The target is the GrdX protein from Fusobacteriaceae.

Target sequence: MKYIIITNNHKVFNFYKETDEVFYLDKQNLQNVLNTVQENIHQGHNLLSDPILYNLENSKNPFKSILISKERFLDNSSSEEMIEGAIHISKKIHPLDVDSLNEEILEEFRFIDLNLLTDSIKQLHHK

Starting binder: SEEREFIRQVKLFIKSLKKVEEFAEEATDDKSELIIIYRYLFLVAEMRLSVIASVIDDMDDDEESRKNKKELKKLAKEIKKLRKKYKRKIEELQ

A model of the two together, with the target as the first chain:
Amino acid sequence: MKYIIITNNHKVFNFYKETDEVFYLDKQNLQNVLNTVQENIHQGHNLLSDPILYNLENSKNPFKSILISKERFLDNSSSEEMIEGAIHISKKIHPLDVDSLNEEILEEFRFIDLNLLTDSIKQLHHK
Amino acid sequence: SEEREFIRQVKLFIKSLKKVEEFAEEATDDKSELIIIYRYLFLVAEMRLSVIASVIDDMDDDEESRKNKKELKKLAKEIKKLRKKYKRKIEELQ
Repeated sequence: MKYIIITNNHKVFNFYKETDEVFYLDKQNLQNVLNTVQENIHQGHNLLSDPILYNLENSKNPFKSILISKERFLDNSSSEEMIEGAIHISKKIHPLDVDSLNEEILEEFRFIDLNLLTDSIKQLHHK
Repeated sequence: SEEREFIRQVKLFIKSLKKVEEFAEEATDDKSELIIIYRYLFLVAEMRLSVIASVIDDMDDDEESRKNKKELKKLAKEIKKLRKKYKRKIEELQ
């Protein structure tokens, strides 16, 4: 499956920029990532990875990386519903302020997000 | 192994589904908002089940892979139960 990475995580950008199409949202928050994904879904792209689930489970990780399809589809209504739900949920969570965290903690969050994205990419290759 | 790591991810996914549902029920009584959230949960569960089925289809038949397939099928059954619950919740709220 051909995919695009949308991310606010510079570790993801640096890791994948030479092999993949990465849309990097420098210094933008979780809401900006989700809204950008929604804009692409409005244009017919599909979600290929879960948009919010892991950000709620264990941490208020400020970094998020999402896979969308390069192809556009006439009927991507399930992706529209998923991203709408994710945006709705995200309005109720309060990710930690990046400026209030020390660099070691930020690096840990960046690495967690990178690992989750890498796992999602591996799952696509099984299909 | 990659198979054991995928199993761990599926277990985390199930835990995450349950946490999001718990969060939603605590955060709002608004029916329209709950419908949106339960539709999200239903759809991500469907996406994960599709991935699990594909992974199972690609696995070898050696002894370790047979054990891992059995565990993944058990986890898929749990996700199917959650998906059915989410569909029922949506119907009740409508």

All structures and binding changes here are computed predictions, not measurements.

The first variant puts histidine in place of the binder's Glu5, and in predicted binding it outperforms the starting design. On helix 1, Glu5 sits near the target's Asp119, pairing like charges. Histidine instead hydrogen-bonds to that aspartate and rests against it, probably turning repulsion into attraction. This variant becomes the reference, the best design so far, on which further replacements are made.

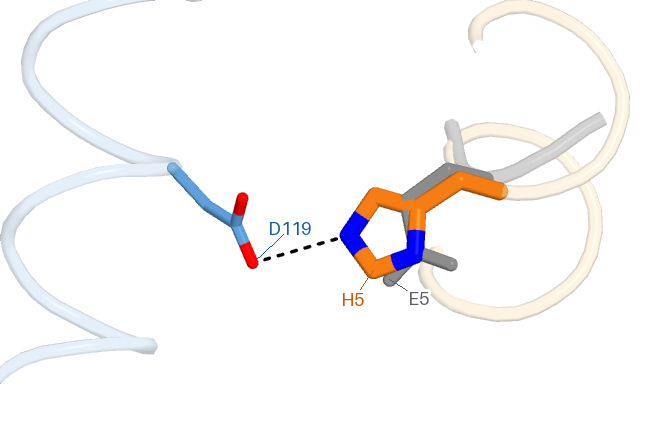
Histidine (orange) in place of Glu5 (gray), with the target's Asp119 (blue). The close-ups each come from a single predicted structure, whose polar contacts are dashed; the description keeps to bonds found in a majority of the models.

Consider isoleucine in place of Phe6, methionine in place of Gln9, serine in place of Phe23 and leucine in place of Ile37. Together they hurt predicted binding badly. Position 9 loses hydrogen bonds to the target's Asp119 and Gln123, and the lost rings no longer cover its Gln123, Leu56 and Lys92. Any of these losses could matter, and the reference stays.

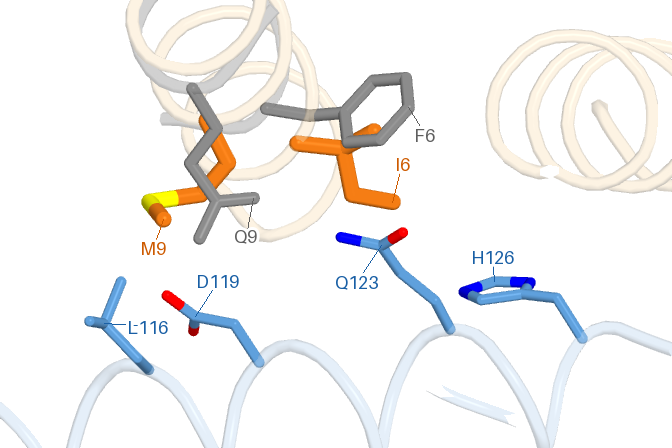
Methionine in place of Gln9 and isoleucine in place of Phe6, with target Leu116, Asp119, Gln123 and His126.

Relative to the reference, proline in place of Phe13 and valine in place of Phe23 make the modelled interaction weaker. The rings lie against the target's Leu53, Leu56 and Lys92, whereas their smaller successors hardly reach the target. Proline may also disturb helix 1, since it lacks a backbone amide hydrogen.

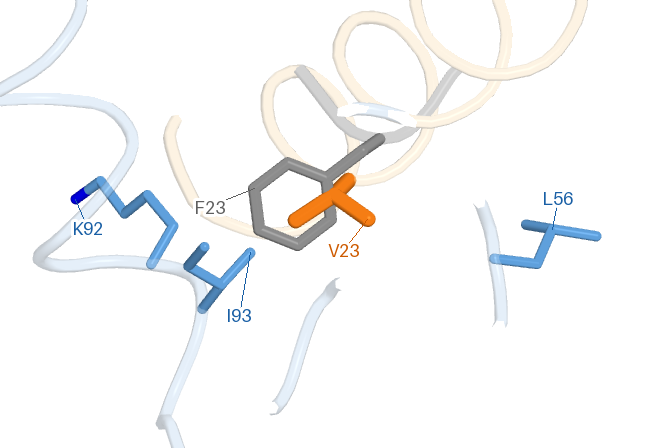
Valine in place of Phe23, with target Leu56, Lys92 and Ile93.

With phenylalanine in place of both Tyr40 and Val55 on helix 2, the interaction roughly keeps its predicted strength. Phe40 gives up hydrogen bonds to the target's Asp50 and Leu53 backbone but stays among its Pro51, Ile52, Met82, Gly85 and Ile89, suggesting that the hydroxyl is dispensable. Position 55 still meets target His126. Ties leave the reference unchanged.

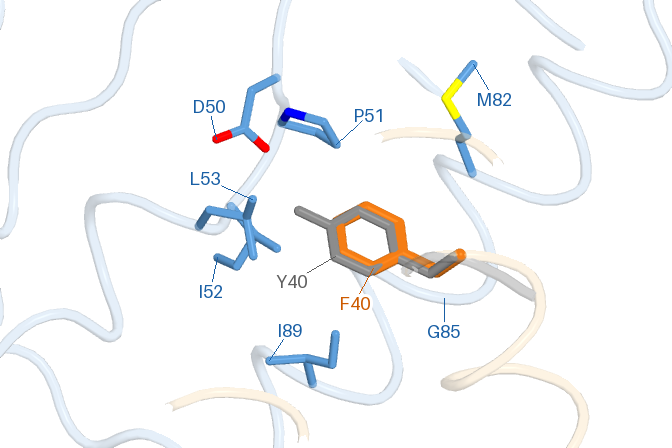
Phenylalanine in place of Tyr40, with target Asp50, Pro51, Ile52, Met82 and Ile89.

The next set is arginine in place of Leu17, lysine in place of Glu33, alanine in place of Ile37 and tyrosine in place of Arg39; it is predicted to fall far short of the reference. The binder cannot be placed reliably, so its new contacts are unknown. Plausible causes include reversing the charge that pairs with target Lys92 and removing hydrophobic cover from target Leu53 and Ile89.

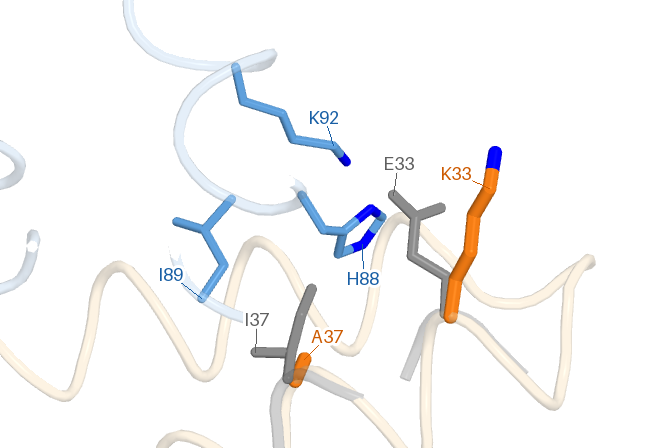
Lysine in place of Glu33 and alanine in place of Ile37, with target His88, Ile89 and Lys92.

Now take tyrosine in place of Val55. It leaves predicted binding about the same. Tyrosine leans on the target's His126 as valine does, while the binder's Ser54 loses touch with that histidine. Extra bulk here seems to buy nothing.

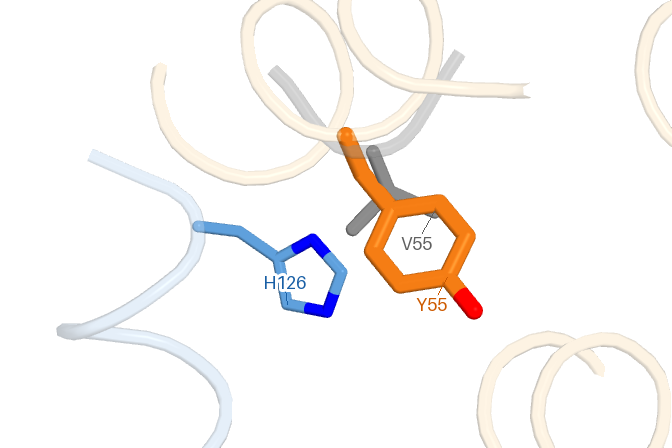
Tyrosine in place of Val55, with target His126.

Compared with the reference, asparagine in place of Arg48 and aspartate in place of Val55 make the computed interaction much weaker. The long arginine hydrogen-bonds to the target's Tyr54 and Gln123, while asparagine finds no lasting partner. Aspartate, small and charged, only grazes target His126. Either replacement could be responsible.

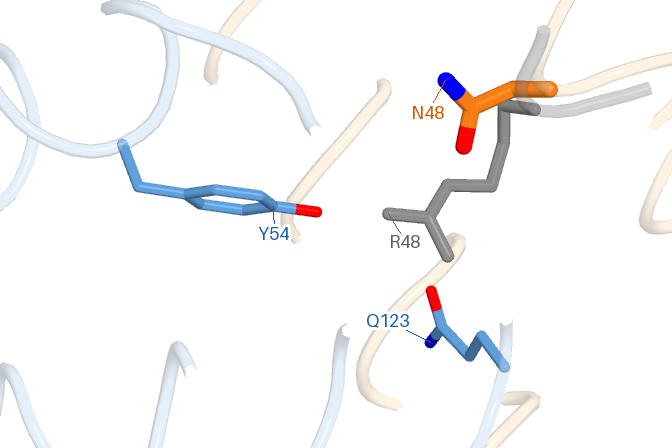
Asparagine in place of Arg48, with target Tyr54 and Gln123.

The variant with tryptophan in place of Phe13 holds about the reference's predicted strength. The larger ring trades the target's Leu53 for its Gln123. The binder's Phe6 and Arg48 lose their contacts with that glutamine, but Arg48 gains a salt bridge to target Asp50, so gains and losses may cancel.

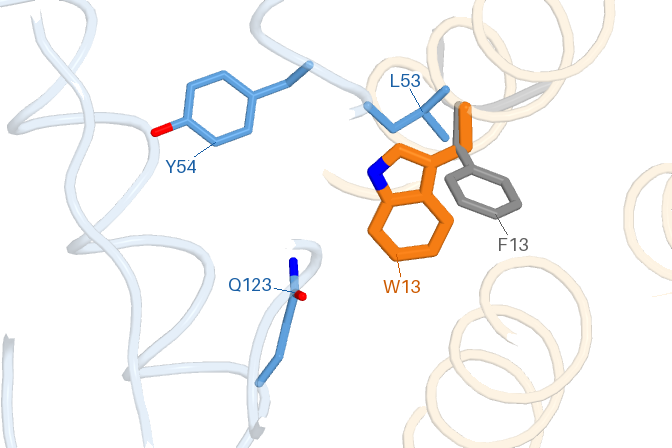
Tryptophan in place of Phe13, with target Leu53, Tyr54 and Gln123.

Glutamine in place of Phe6 comes paired with alanine in place of Ser50; in modelled binding, the pair roughly matches the reference. Position 6 leaves the target's Gln123 and merely brushes His126, while position 50 loses a marginal contact with target Lys127. The Phe6 ring therefore looks nonessential.

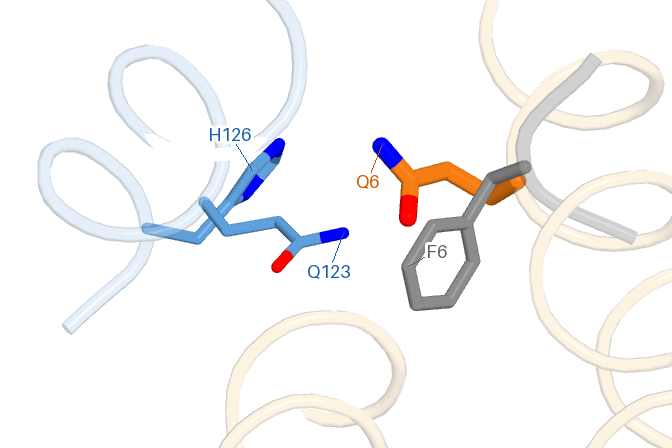
Glutamine in place of Phe6, with target Gln123 and His126.

Turn to histidine in place of Leu12 and arginine in place of Val51. They hurt predicted binding. Both add hydrogen bonds, His12 to the target's Glu57 and Arg51 to its Gln123 backbone, while the binder's Ile36 parts from target Glu84. The contacts do not clearly explain the decline, though a new hydrogen bond need not repay the cost of stripping water from polar groups.

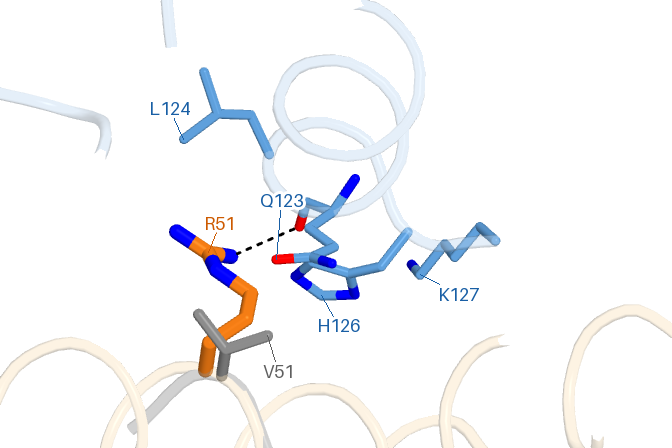
Arginine in place of Val51, with target Gln123, Leu124, His126 and Lys127.

Against the reference, histidine in place of Leu43 and threonine in place of Val51 make the predicted interaction stronger. His43 keeps leucine's contacts with the target's Ser78, Glu81 and Met82 and adds a hydrogen bond to Glu81, which may suit this partly polar patch. Threonine, shaped like valine, stays against target Gln123. Neither can be credited alone, and both enter the new reference.

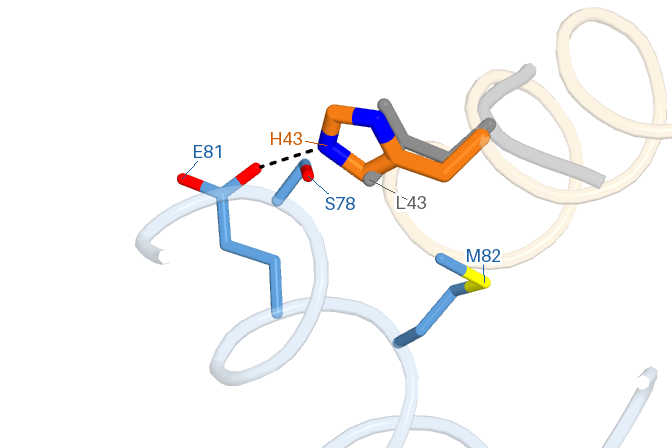
Histidine in place of Leu43, with target Ser78, Glu81 and Met82.

With methionine in place of Lys19 and tyrosine in place of His43, the interaction retains about the same computed strength. Tyrosine covers the same patch without the hydrogen bond to target Glu81, and the binder's Glu33 and Ile37 lose target His88. Closer contact between Met19 and target Leu56 may compensate.

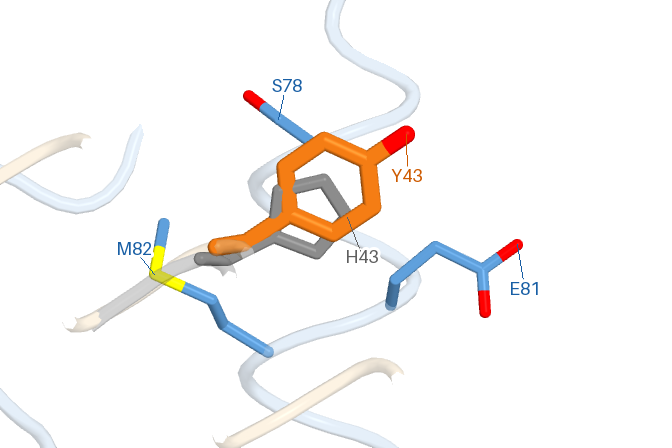
Tyrosine in place of His43, with target Ser78, Glu81 and Met82.

Another set combines methionine in place of Phe6, arginine in place of Phe13, phenylalanine in place of Tyr40 and methionine in place of Val44; its predicted binding is about level with the reference. The target's Asp50 loses its hydrogen bond from position 40 but gains a salt bridge from Arg13, and Met44 settles against target Asp50 and Pro51. One partner for the aspartate may be standing in for another.

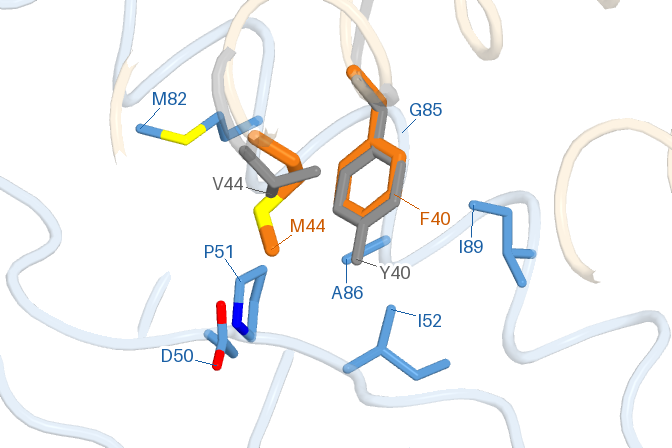
Phenylalanine in place of Tyr40 and methionine in place of Val44, with target Asp50, Pro51, Met82 and Ile89.

Look next at alanine in place of Val20, asparagine in place of Glu26, lysine in place of Arg39 and asparagine in place of His43. They help predicted binding. The compact Asn43 preserves the hydrogen bond to target Glu81, and Lys39 stays beside that glutamate. Ala20 gives up target Ile89, and position 26 has no stable contact before or after. Elsewhere, the binder's Lys19, Phe23 and Met47 gain the target's Glu57, Leu56 and Asp50 respectively, perhaps because smaller side chains let the helices seat better. All four replacements join the reference.

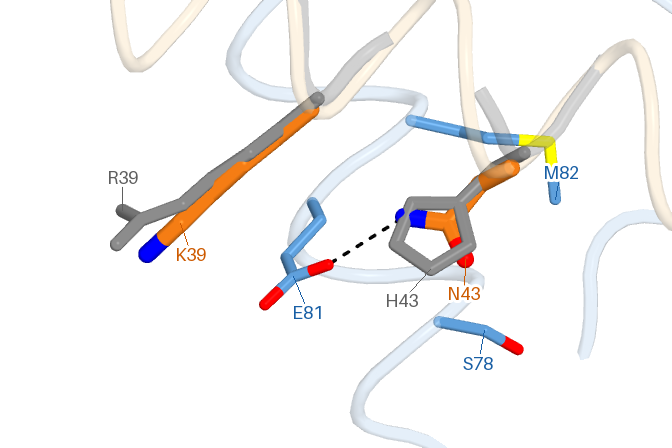
Asparagine in place of His43 and lysine in place of Arg39, with target Ser78, Glu81 and Met82.

Relative to this reference, phenylalanine in place of Leu17, aspartate in place of Ala27, asparagine in place of Thr51 and tyrosine in place of Asp58 weaken the modelled interaction. Asn51 gains hydrogen bonds to the target's Gln123 and Lys127, but position 58 loses one to its His126. The binder's Phe13 and Phe23 also come away from target Leu53 and Leu56, a loss of hydrophobic contact that may outweigh the gains.

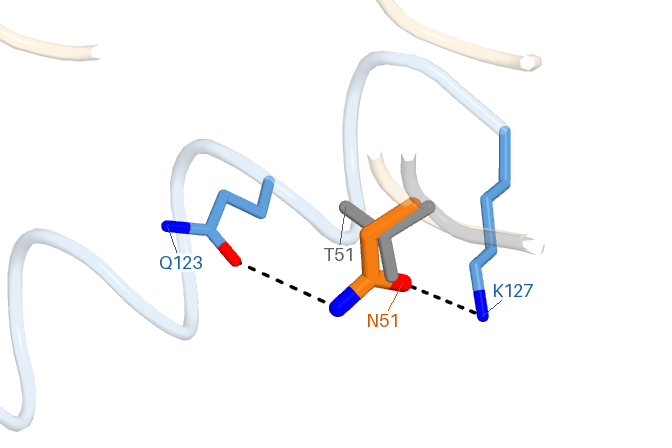
Asparagine in place of Thr51, with target Gln123 and Lys127.

The variant with valine in place of both Ala20 and Met47 loses predicted strength against the reference. The long, flexible methionine spans the target's Leu48, Ser49, Asp50 and Met82, whereas valine reaches only Met82. That shortfall is a likely cause, although restoring Val20 could contribute.

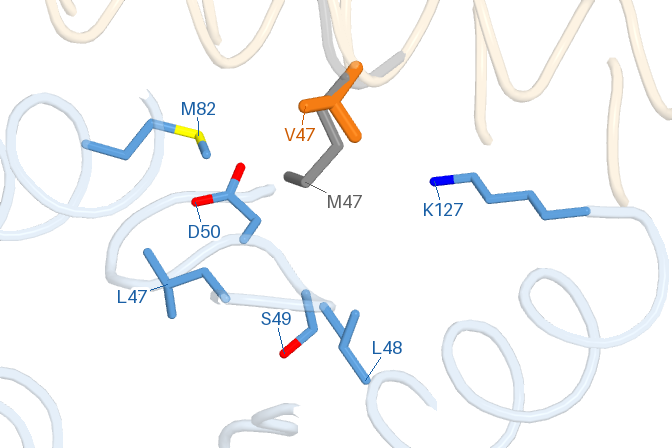
Valine in place of Met47, with target Leu48, Ser49, Asp50 and Met82.

Next comes tyrosine in place of Ser16; in computed binding it is about even with the reference. Serine touches the target's Leu53, and tyrosine extends to its Tyr54 and Glu57 as well. The contacts do not explain why the wider footprint brings no gain.

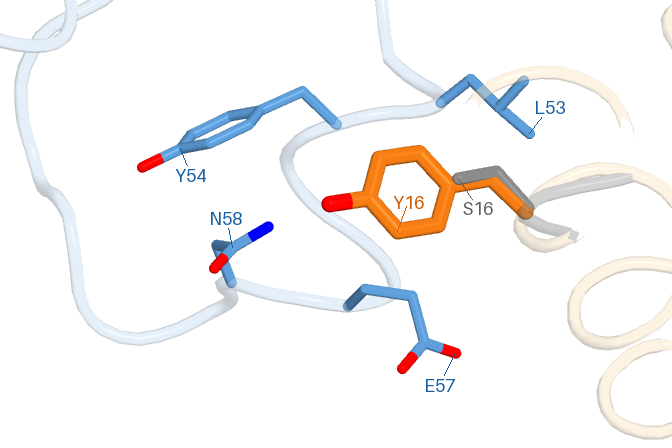
Tyrosine in place of Ser16, with target Leu53, Tyr54, Glu57 and Asn58.

Consider tyrosine in place of both Leu17 and Asn43, isoleucine in place of Lys19 and valine in place of Ser54. They hurt predicted binding severely. Tyr17 scarcely meets target Leu53, Tyr43 lacks the hydrogen bond to target Glu81, and Val54 loses target His126, while Ile19 keeps target Glu57. Since Tyr43 is tolerated in an earlier variant, the other replacements or the combination may matter more.

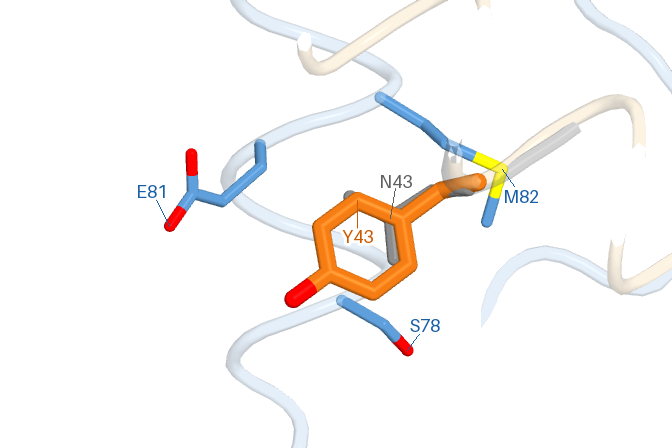
Tyrosine in place of Asn43, with target Ser78, Glu81 and Met82.

The best design overall carries His5, Ala20, Asn26, Lys39, Asn43 and Thr51. Its interface is confidently modelled, and it is predicted to bind far better than the start.

Final binder: SEERHFIRQVKLFIKSLKKAEEFAENATDDKSELIIIYKYLFNVAEMRLSTIASVIDDMDDDEESRKNKKELKKLAKEIKKLRKKYKRKIEELQ

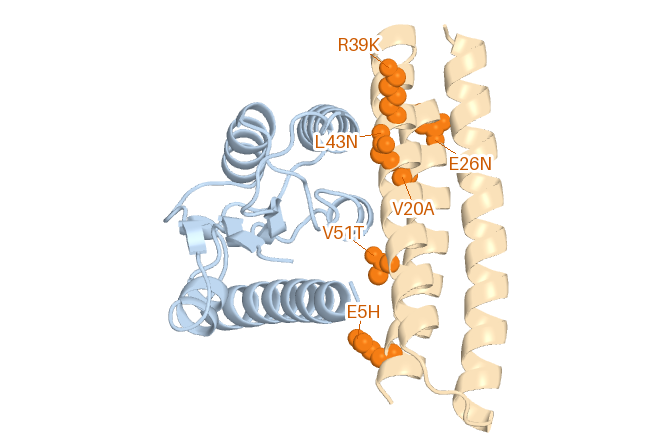
The final complex, with the target pale blue, the binder pale orange and side chains that differ from the start as orange spheres.

On the binder's helix 1, the predictions favor a hydrogen-bonding side chain over an acid at position 5, facing target Asp119; this is the only gain traced to a single replacement. The favored designs also keep polar Gln9 beside that aspartate, hydrophobic Leu17 on target Leu53, and aromatic Phe23 on target Leu56 and Lys92. Positions 6, 13 and 16 appear more permissive.

On helix 2, the predictions favor an aromatic ring at 40 against the target's Pro51, Met82 and Ile89, a long hydrophobic chain at 47, and a compact hydrogen-bond donor at 43 for target Glu81. They also support keeping acidic Glu33 opposite target Lys92, hydrophobic Ile37 on Ile89, and long Arg48 and small Thr51 at target Gln123, although this evidence comes from combined replacements. They argue against proline within helix 1, charge reversal at 33, aspartate at 55, and shortening the side chains at 23, 47 or 48. Added bulk or hydrogen bonds do not reliably improve predicted binding, especially when existing contacts are lost in exchange.